# Fitting a minibinder to the helices and loops of YjaB

The binding site on YjaB, a putative N-acetyltransferase from Vibrio, poses a mixed chemical problem. Aromatic and aliphatic side chains form a greasy helical surface, while nearby loops expose backbone groups and an acidic side chain. A binder has to cover the greasy surface without leaving those polar groups buried and unpaired.

Target sequence: MHEPPFTLERFKPKYAKDVVKLWRRAFAQALGIEPIHSEEAQQYFLTNILPHSHDIWVVLTIESQRPIAFMAIDRKEINQLYVAPEFQRKGIGRLLVEEAQSRSLGELSLRTFQINQSACNFYRRLGFSEHAGNSDNAEGLEDLVFRWVQDCE

Starting 64-residue minibinder: MSEEEKEKEEEYEKKYEFVKEIVKDHPKLSDDKHFFFFLYKFFGLSREDIENAIKEAKEELKKQ

A model of the two together, with the target as the first chain:
């Protein structure tokens, strides 16, 4: 068994710029549109707002300690989860979801845009059920709600 | 009023005050329409409450 080439750590403000860069690239790649929030707004949110209600986790390369993915979670929700485009399809997204599941109260929900079929398929394969969403978001795009419930046998 | 309803009202009030603190700390971001919409959705406050929180925070800054 190989050790994973990546480590999972708690977010620190020193990671903010690199995390926002990967966030914006992954968003643009997934949706085919530019992020509507400024880098400054995303950095401020990530550093000063989101940590008050969510735990933020960052995936770093072992070699360079560079952020390549992050997620923001609480016990019921995955608020954000993004993997840098060049590091996708390497099991990092699954690793993050598994961490979120282990820290949950036995249920998780998240929203993702309907047009992001890659993400939709990803969550379906991980056992999330799909539910109707809405377009009441900053982008004005239809989304879906994905829910996971822990198997209690 | 139930205990759950009391708790939700207290959380709502804390979020309102937190928005005011954000505006006082970084007043230029409150003029960003995308950031304002995001705060409204993220905190689950009404659009009116977010607008009022911003107005109150800016007025409080002027009095200092």
């Amino acid at each position: 068994m190989h050790e994973p080439p990546f480590t999972l750590e708690r977010f620190k403000p020193k990671y903010a710029k690199d995390v926002v860069k990967l966030w914006r690239r992954a968003f643009a790649q997934a949706l085919g549109i530019e992020p509507i929030h400024s880098e400054e707004a995303q950095q401020y949110f990530l550093t000063n707002i989101l940590p008050h209600s969510h735990d933020i986790w960052v995936v770093l390369t072992i070699e360079s300690q560079r952020p390549i993915a992050f997620m923001a979670i609480d016990r019921k929700e995955i608020n954000q989860l993004y993997v840098a485009p060049e590091f996708q399809r390497k099991g990092i997204g699954r690793l993050l979801v598994e961490e979120a599941q282990s820290r949950s109260l036995g249920e998780l929900s998240l929203r993702t845009f309907q047009i992001n079929q890659s993400a939709c398929n990803f969550y379906r394969r991980l056992g999330f059920s799909e539910h109707a969403g809405n377009s009441d978001n900053a982008e004005g795009l239809e989304d879906l709600v994905f829910r996971w419930v822990q198997d209690c046998e | 009023m139930s205990e759950e309803e009391k708790e939700k009202e207290e959380e709502y009030e804390k979020k309102y005050e937190f928005v005011k603190e954000i505006v006082k700390d970084h007043p230029k971001l409150s003029d960003d329409k995308h950031f304002f919409f995001f705060l409204y959705k993220f905190f689950g406050l009404s659009r009116e409450d977010i607008e009022n929180a911003i107005k109150e925070a800016k007025e409080e800054l002027k009095k200092q």

All structures and binding effects described here are computed by a prediction model, and none has been measured at the bench.

In the starting model, binder helix 3 lays Phe35, Phe38 and Phe42 across the patch around target Phe45 and Ile49. The same helix reaches the loops: its His34 meets target Ile36, its Phe37 meets target Asn137 and Ala138, and its Lys41 forms a salt bridge with target Asp136. Binder Ile22, Asp25, His26 and Leu29 gather around target Tyr44.

## Helix 3 and the target's loops

The first mutant carries H34N, F37Y and F38M, and it is predicted to bind better than the starting design. Binder Asn34 keeps the histidine's contact with target Ile36 and adds a hydrogen bond to its backbone. Binder Tyr37 stays against target Asn137 and Ala138 and now also hydrogen-bonds to Asp136, while binder Met38 takes over the packing on target His37 and Phe45.

The new bonds plausibly outweigh some losses: binder Phe18 and Phe35 leave target Ile49, and binder His26 gives up a hydrogen bond to target Glu40. No change can be credited alone, and all three go forward in the current lead.

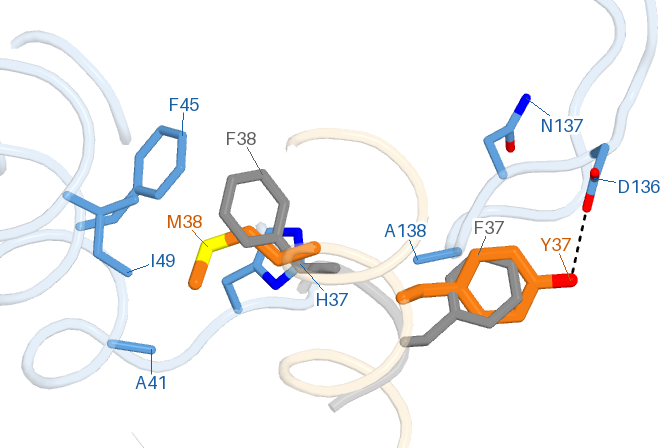
Binder changes F37Y and F38M near target His37, Phe45 and Asp136, with old side chains gray, new ones orange and target residues blue. Here and below, any dashes link polar atoms that lie close in one sampled model; the text follows the consensus of the predictions, so the two can differ.

With F18Q, Y37Q and F42Y, the modelled interface deteriorates sharply against the current lead. The mutant cannot be placed reliably on the target, so only the old contacts offer clues. Glutamines replace the rings that cover target His52 and the Asp136 loop, and binder position 42 acquires a hydroxyl that may fit poorly among target Phe45, Ile49, Leu50 and His54.

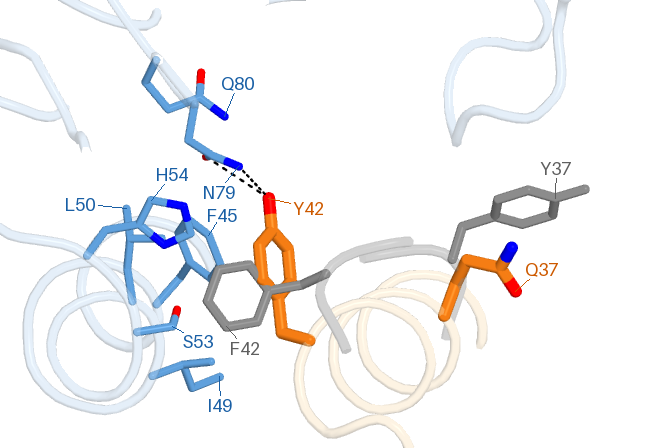
Binder changes F42Y and Y37Q, with target Phe45, Ile49, Leu50 and His54.

Combining N34H with K41R gives a mutant predicted to bind far worse. Binder His34 still touches target Ile36 but lacks the backbone hydrogen bond. Binder Arg41 abandons the lysine's bonds to target Asp136 for a salt bridge with target Asp143, close to the like charge of target Arg111. Looser attachment to the loops could explain the decline, which occurs even though binder Phe35 regains target Ile49.

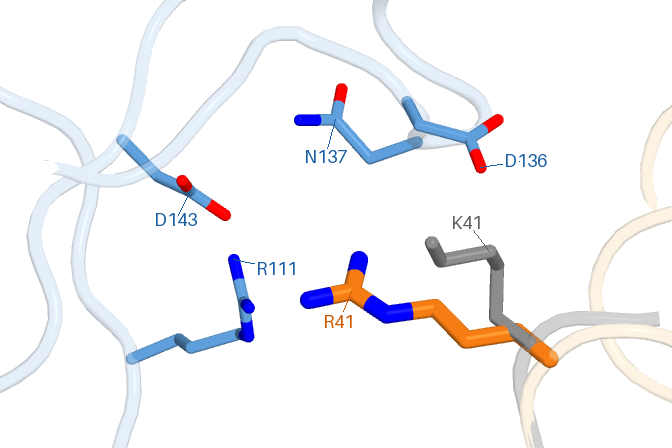
Binder change K41R among target Arg111, Asp136, Asn137 and Asp143.

## The flanking helices and the face of helix 3

The mutant with F18Y and L29M is predicted to bind much worse. In the current lead, Phe18 on helix 1 rests against target His52, and Leu29 on helix 2 against target Ala41. An added hydroxyl and a more flexible chain look like mild changes, yet no trustworthy complex emerges, and the old contacts do not explain why.

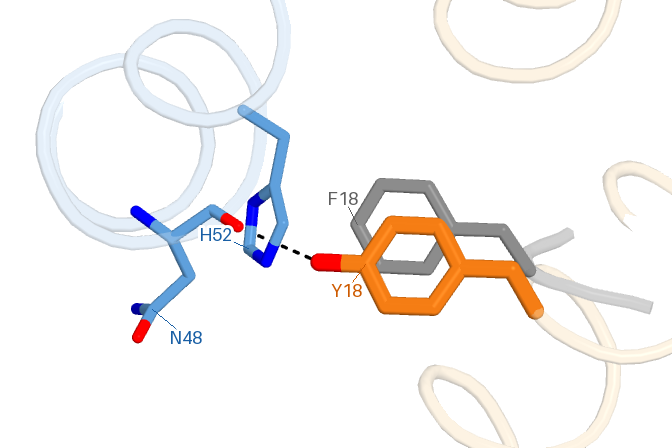
Binder change F18Y beside target Asn48 and His52.

When F18Q accompanies N34H, the modelled interface deteriorates greatly. Binder Gln18 loses the ring's contact with target His52, and binder His34 again misses the backbone of target Ile36. Binder Tyr37 and Lys41 also lose hydrogen bonds to target Asp136. Both returns to histidine suggest that asparagine's compact amide suits this backbone better, although neither isolates the change.

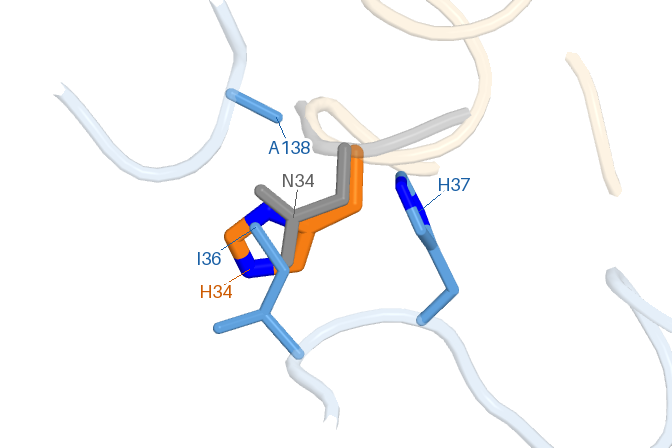
Binder change N34H near target Ile36, His37 and Ala138.

Y37S and M38L together make predicted binding far worse, and the binder's placement becomes uncertain. Serine keeps a hydroxyl but is probably too short to cover target Asp136 through Ala138 as tyrosine does. Leucine remains hydrophobic, though its branched shape may settle less easily than methionine against target His37 and Phe45.

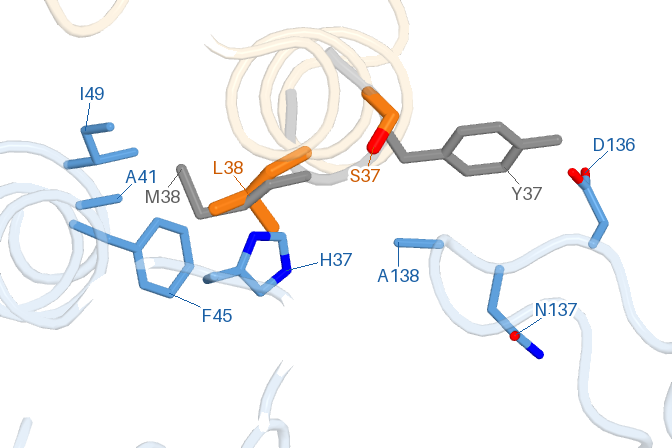
Binder changes Y37S and M38L, with target His37, Phe45, Asp136 and Asn137.

A mutant carrying F18L, I22L and H26W is predicted to bind worse. On helix 1, binder Leu18 keeps target His52, and binder Leu22 keeps target Tyr44 and Ile49. In the binder's adjoining loop, Trp26 touches target Glu40 as well as Tyr44, and binder Phe35 regains target Ile49. These contacts do not account for the decline, a reminder that touching more residues need not mean fitting better.

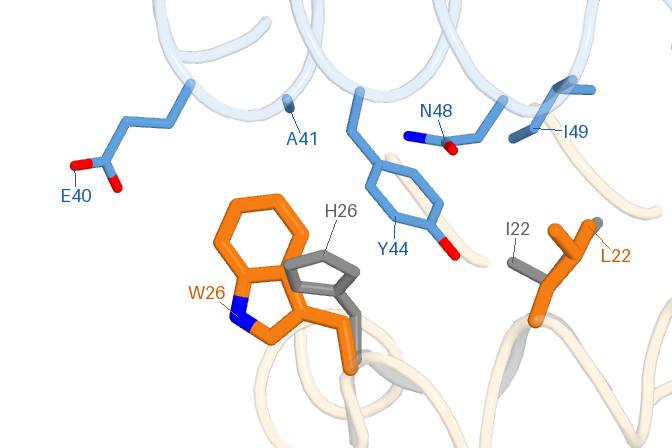
Binder changes I22L and H26W near target Glu40, Tyr44 and Ile49.

After F18D and M38S, the modelled interface deteriorates severely, leaving no dependable bound arrangement. A carboxylate replaces the ring against target His52, and a short polar side chain replaces the methionine against target His37 and Phe45. Both changes remove nonpolar surface, so lost packing is a reasonable inference.

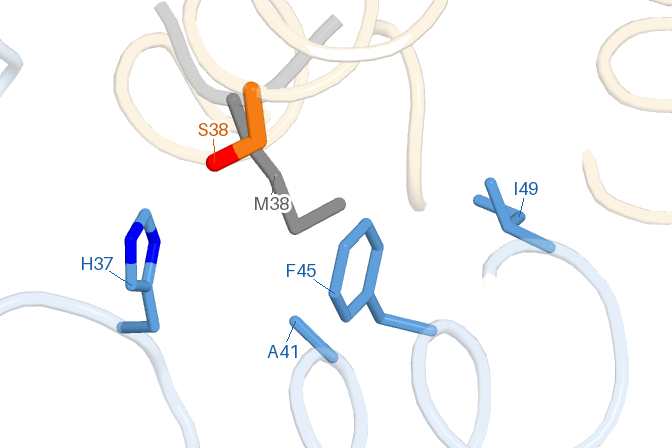
Binder change M38S beside target His37, Ala41, Phe45 and Ile49.

## Between target Asp136 and Ile49

The pair Y37F and L39M is predicted to bind far worse, with no clear docking position. Binder Phe37 lacks the hydroxyl that can bond to target Asp136, while binder Leu39 only grazes target Ile49 in the current lead. Because the starting design docks with Phe37, the missing hydroxyl may not be the whole explanation. Met39 might also disturb the binder's own packing.

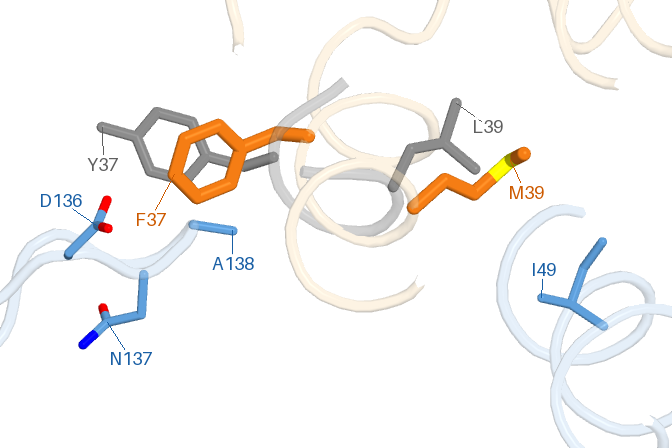
Binder changes Y37F and L39M, with target Ile49, Asp136, Asn137 and Ala138.

Introducing I22H, Y37V and K41S makes the modelled interface deteriorate steeply, and the new contacts cannot be read with confidence. Histidine brings polarity to a position that packs against target Tyr44 and Ile49. Valine cannot supply the tyrosine's side-chain hydrogen bond to target Asp136, and serine has neither the reach nor the charge that lysine offers the same residue. Any of these could contribute.

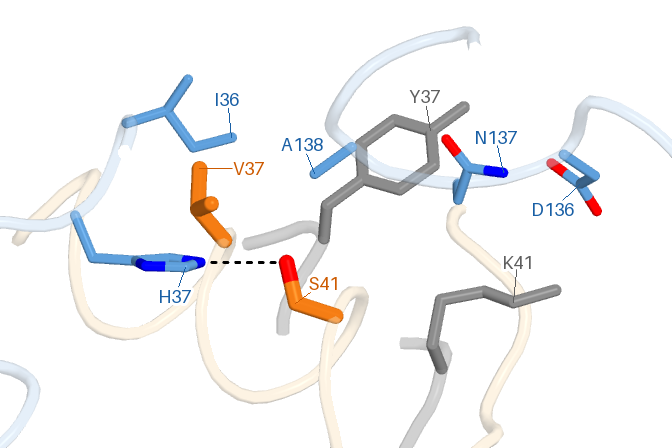
Binder changes Y37V and K41S near target Ile36, Asp136, Asn137 and Ala138.

The mutant with L29G, L39K and Y40E is predicted to bind much worse and finds no convincing position on the target. Glycine removes the side chain that meets target Ala41, and lysine puts a charge near target Ile49. In the current lead, Tyr40 on helix 3 lies against target Asp136 and hydrogen-bonds to it, so glutamate there could turn an attraction into a repulsion.

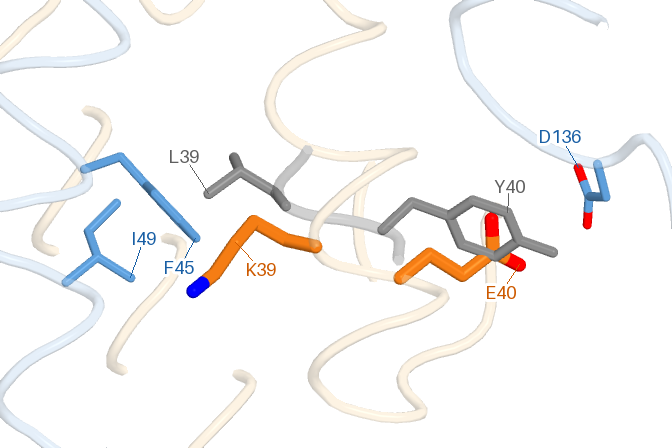
Binder changes L39K and Y40E laid onto the earlier design's pose, with target Phe45, Ile49 and Asp136.

## The patch around target Phe45 and Leu50

With F42W and F43I, predicted binding is far worse, and the bound geometry is unresolved. In the current lead, Phe42 nestles among target Phe45, Ile49, Leu50 and His54, and its helix 3 neighbour Phe43 also meets target Ile49. Tryptophan may be too bulky for the first site, or isoleucine may be a poor substitute for the flat ring at the second.

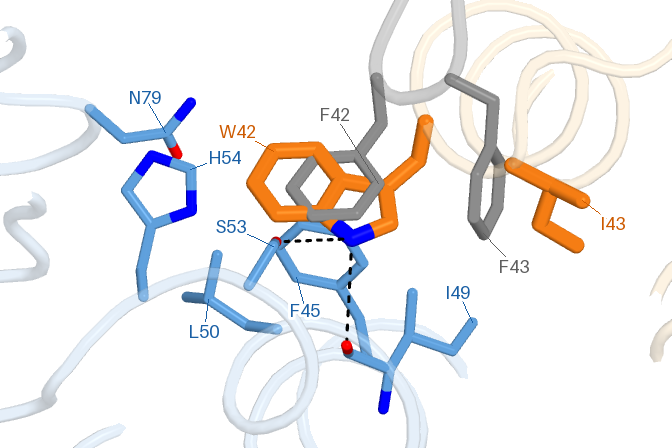
Binder changes F42W and F43I beside target Phe45, Ile49, Leu50 and His54.

With H26A and F42H, the modelled interface improves. Binder Ala26 still touches target Tyr44, so that contact does not require a ring. Binder His42 keeps target Phe45, Ile49 and Leu50 but drops His54, and binder Tyr37 stops packing against target Asp136. The contacts show no obvious source of the gain, though smaller side chains may sit more comfortably at one or both positions. This mutant becomes the current lead, with both changes carried forward.

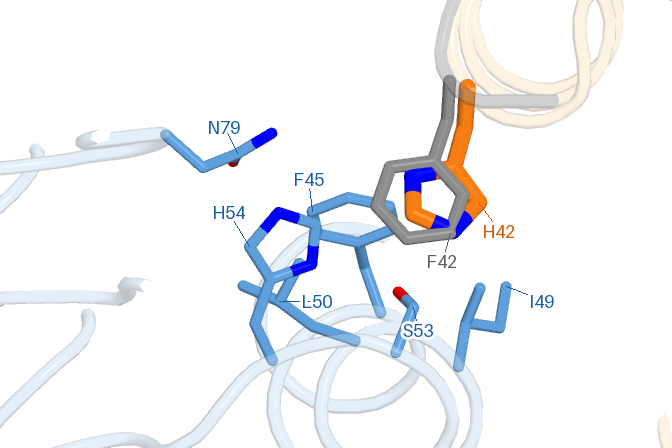
Binder change F42H beside target Phe45, Ile49, Leu50 and His54.

## The charged rim and the adjoining hydrophobic face

E11K, K41R and K62A leave predicted binding about the same, and the current lead stays. Binder positions 11 and 62, on helices 1 and 4, have no stable target contact before or after. Binder Arg41 keeps the lysine's packing and backbone hydrogen bond at target Asp136. It adds a salt bridge to target Asp143 but approaches target Arg111, so attraction and repulsion may roughly cancel.

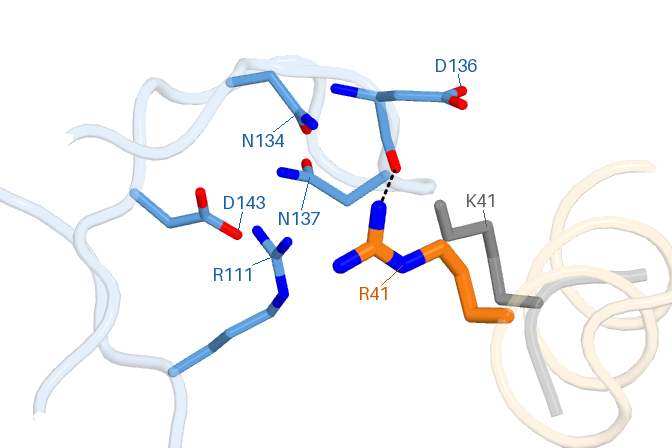
Binder change K41R among target Arg111, Asn134, Asp136 and Asp143.

The mutant combining F18L, F35I and L39D is predicted to bind far worse, without a credible docked structure. Leucine at binder position 18 has already proved able to reach target His52 in a model. Isoleucine, however, may not span target Tyr44 and Ile49 as binder Phe35 does, and binder Asp39 brings a charge to the edge of that greasy surface, where shedding its water would be costly.

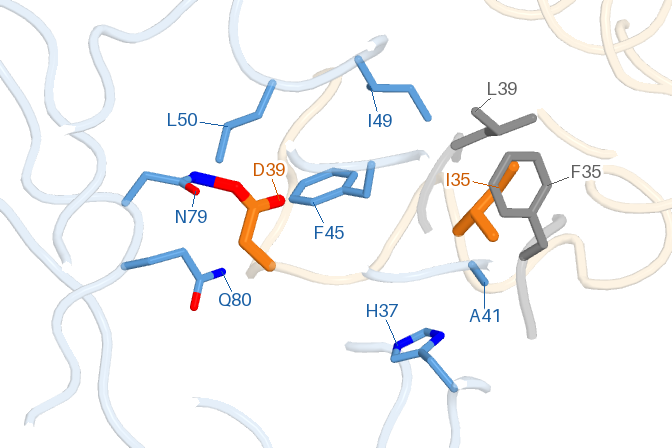
Binder changes F35I and L39D, with target Ala41, Phe45, Ile49 and Leu50.

Under F18Q, K41R and E51R, the modelled interface deteriorates. Binder Gln18 again lets go of target His52, while binder position 51 on helix 4 has no persistent contact in either form. Binder Arg41 keeps the backbone bond to target Asp136 but loses the packing, and it sits near target Arg111 with no compensating salt bridge. The lost ring, the unbalanced charge or both could be responsible.

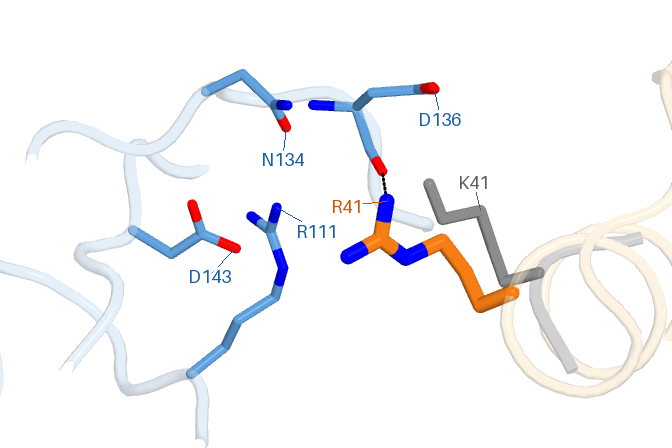
Binder change K41R, with target Arg111, Asn134, Asp136 and Asp143.

Pairing S30A with K41R leaves the modelled interface about as good as before, and neither change is kept. Binder position 30 on helix 2 makes no lasting target contact either way. Binder Arg41 preserves the lysine's contacts with target Asp136 and pairs with target Asp143 while lying near Arg111. Arginine thus seems tolerated, without benefit, when the hold on Asp136 survives.

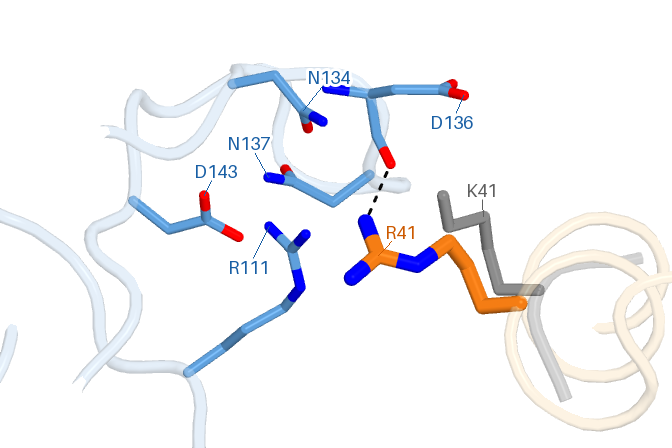
Binder change K41R near target Arg111, Asp136, Asn137 and Asp143.

L29D with Y37H is predicted to bind much worse, and the model cannot settle on a complex. In the current lead, Leu29 lies against target Glu40, Ala41 and Tyr44, so aspartate would sacrifice hydrophobic packing and set one acid beside another. Binder His37 also offers target Asn137 and Ala138 a smaller ring than tyrosine does.

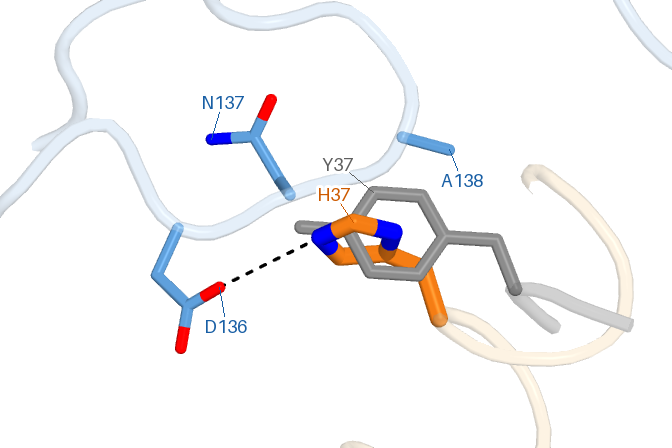
Binder change Y37H beside target Asp136, Asn137 and Ala138.

When F35I and Y37F come together, the modelled interface deteriorates sharply. Binder Ile35 loses the phenylalanine's contacts with target Tyr44 and Ile49, whereas binder Phe37 still covers target Asn137 and Ala138. Elsewhere, binder Lys41 stops packing against target Asp136, and binder Asn34 picks up target His37. Lost packing at position 35 is the most visible explanation, but the missing hydroxyl at position 37 may matter too.

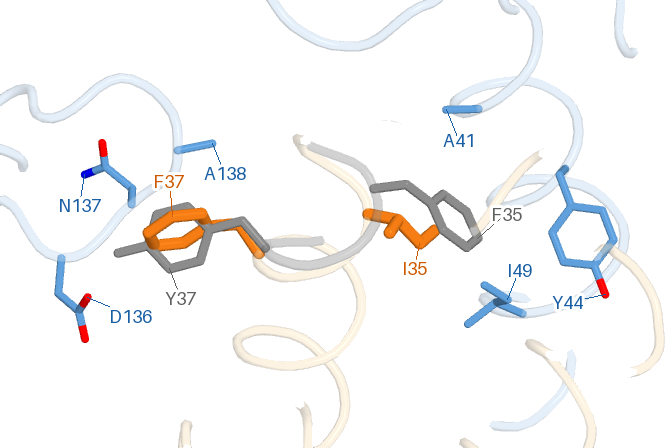
Binder changes Y37F and F35I, with target Tyr44, Ile49, Asn137 and Ala138.

## The whole interface

The best design overall carries H26A, H34N, F37Y, F38M and F42H. It is predicted to bind far better than the starting design, and its interface is modelled with confidence.

Final sequence: MSEEEKEKEEEYEKKYEFVKEIVKDAPKLSDDKNFFYMLYKHFGLSREDIENAIKEAKEELKKQ

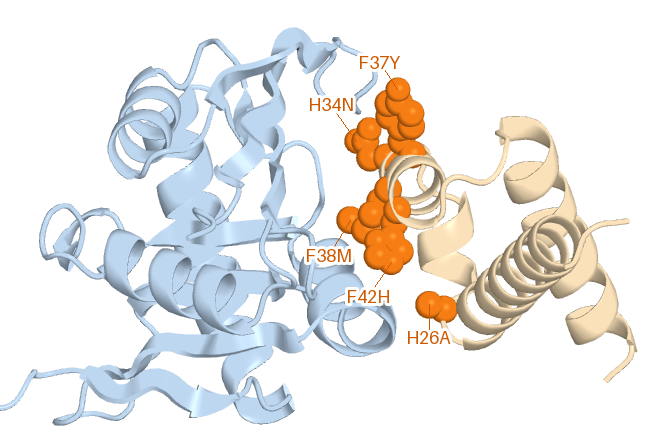
The whole final complex, with the target pale blue, the binder pale orange and side chains that differ from the start as orange spheres.

The predictions favor a binder whose helix 3 covers the hydrophobic patch with closely fitted side chains: Phe35 against target Tyr44 and Ile49, flexible Met38 against target His37, Ala41 and Phe45, compact His42 against target Phe45, Ile49 and Leu50, and Phe43 against target Ile49. Alongside, they favor binder Phe18 on target His52, with nonpolar Ile22 and Leu29, small Ala26 and hydrogen-bonding Asp25 from the binder surrounding target Tyr44.

At the loops, the favored binder residues are Asn34 for the backbone of target Ile36, Tyr37 for target Asn137 and Ala138, and a long basic side chain at position 41 for target Asp136, where arginine shows no advantage over lysine.

Because the changes come in groups, each single preference is an inference. Taken together, the predictions favor avoiding larger rings at binder position 42, replacements for the rings at 18, 35 and 37, short polar side chains at 38 and 41, charges at 29 and 39, and an acid at 40 facing target Asp136.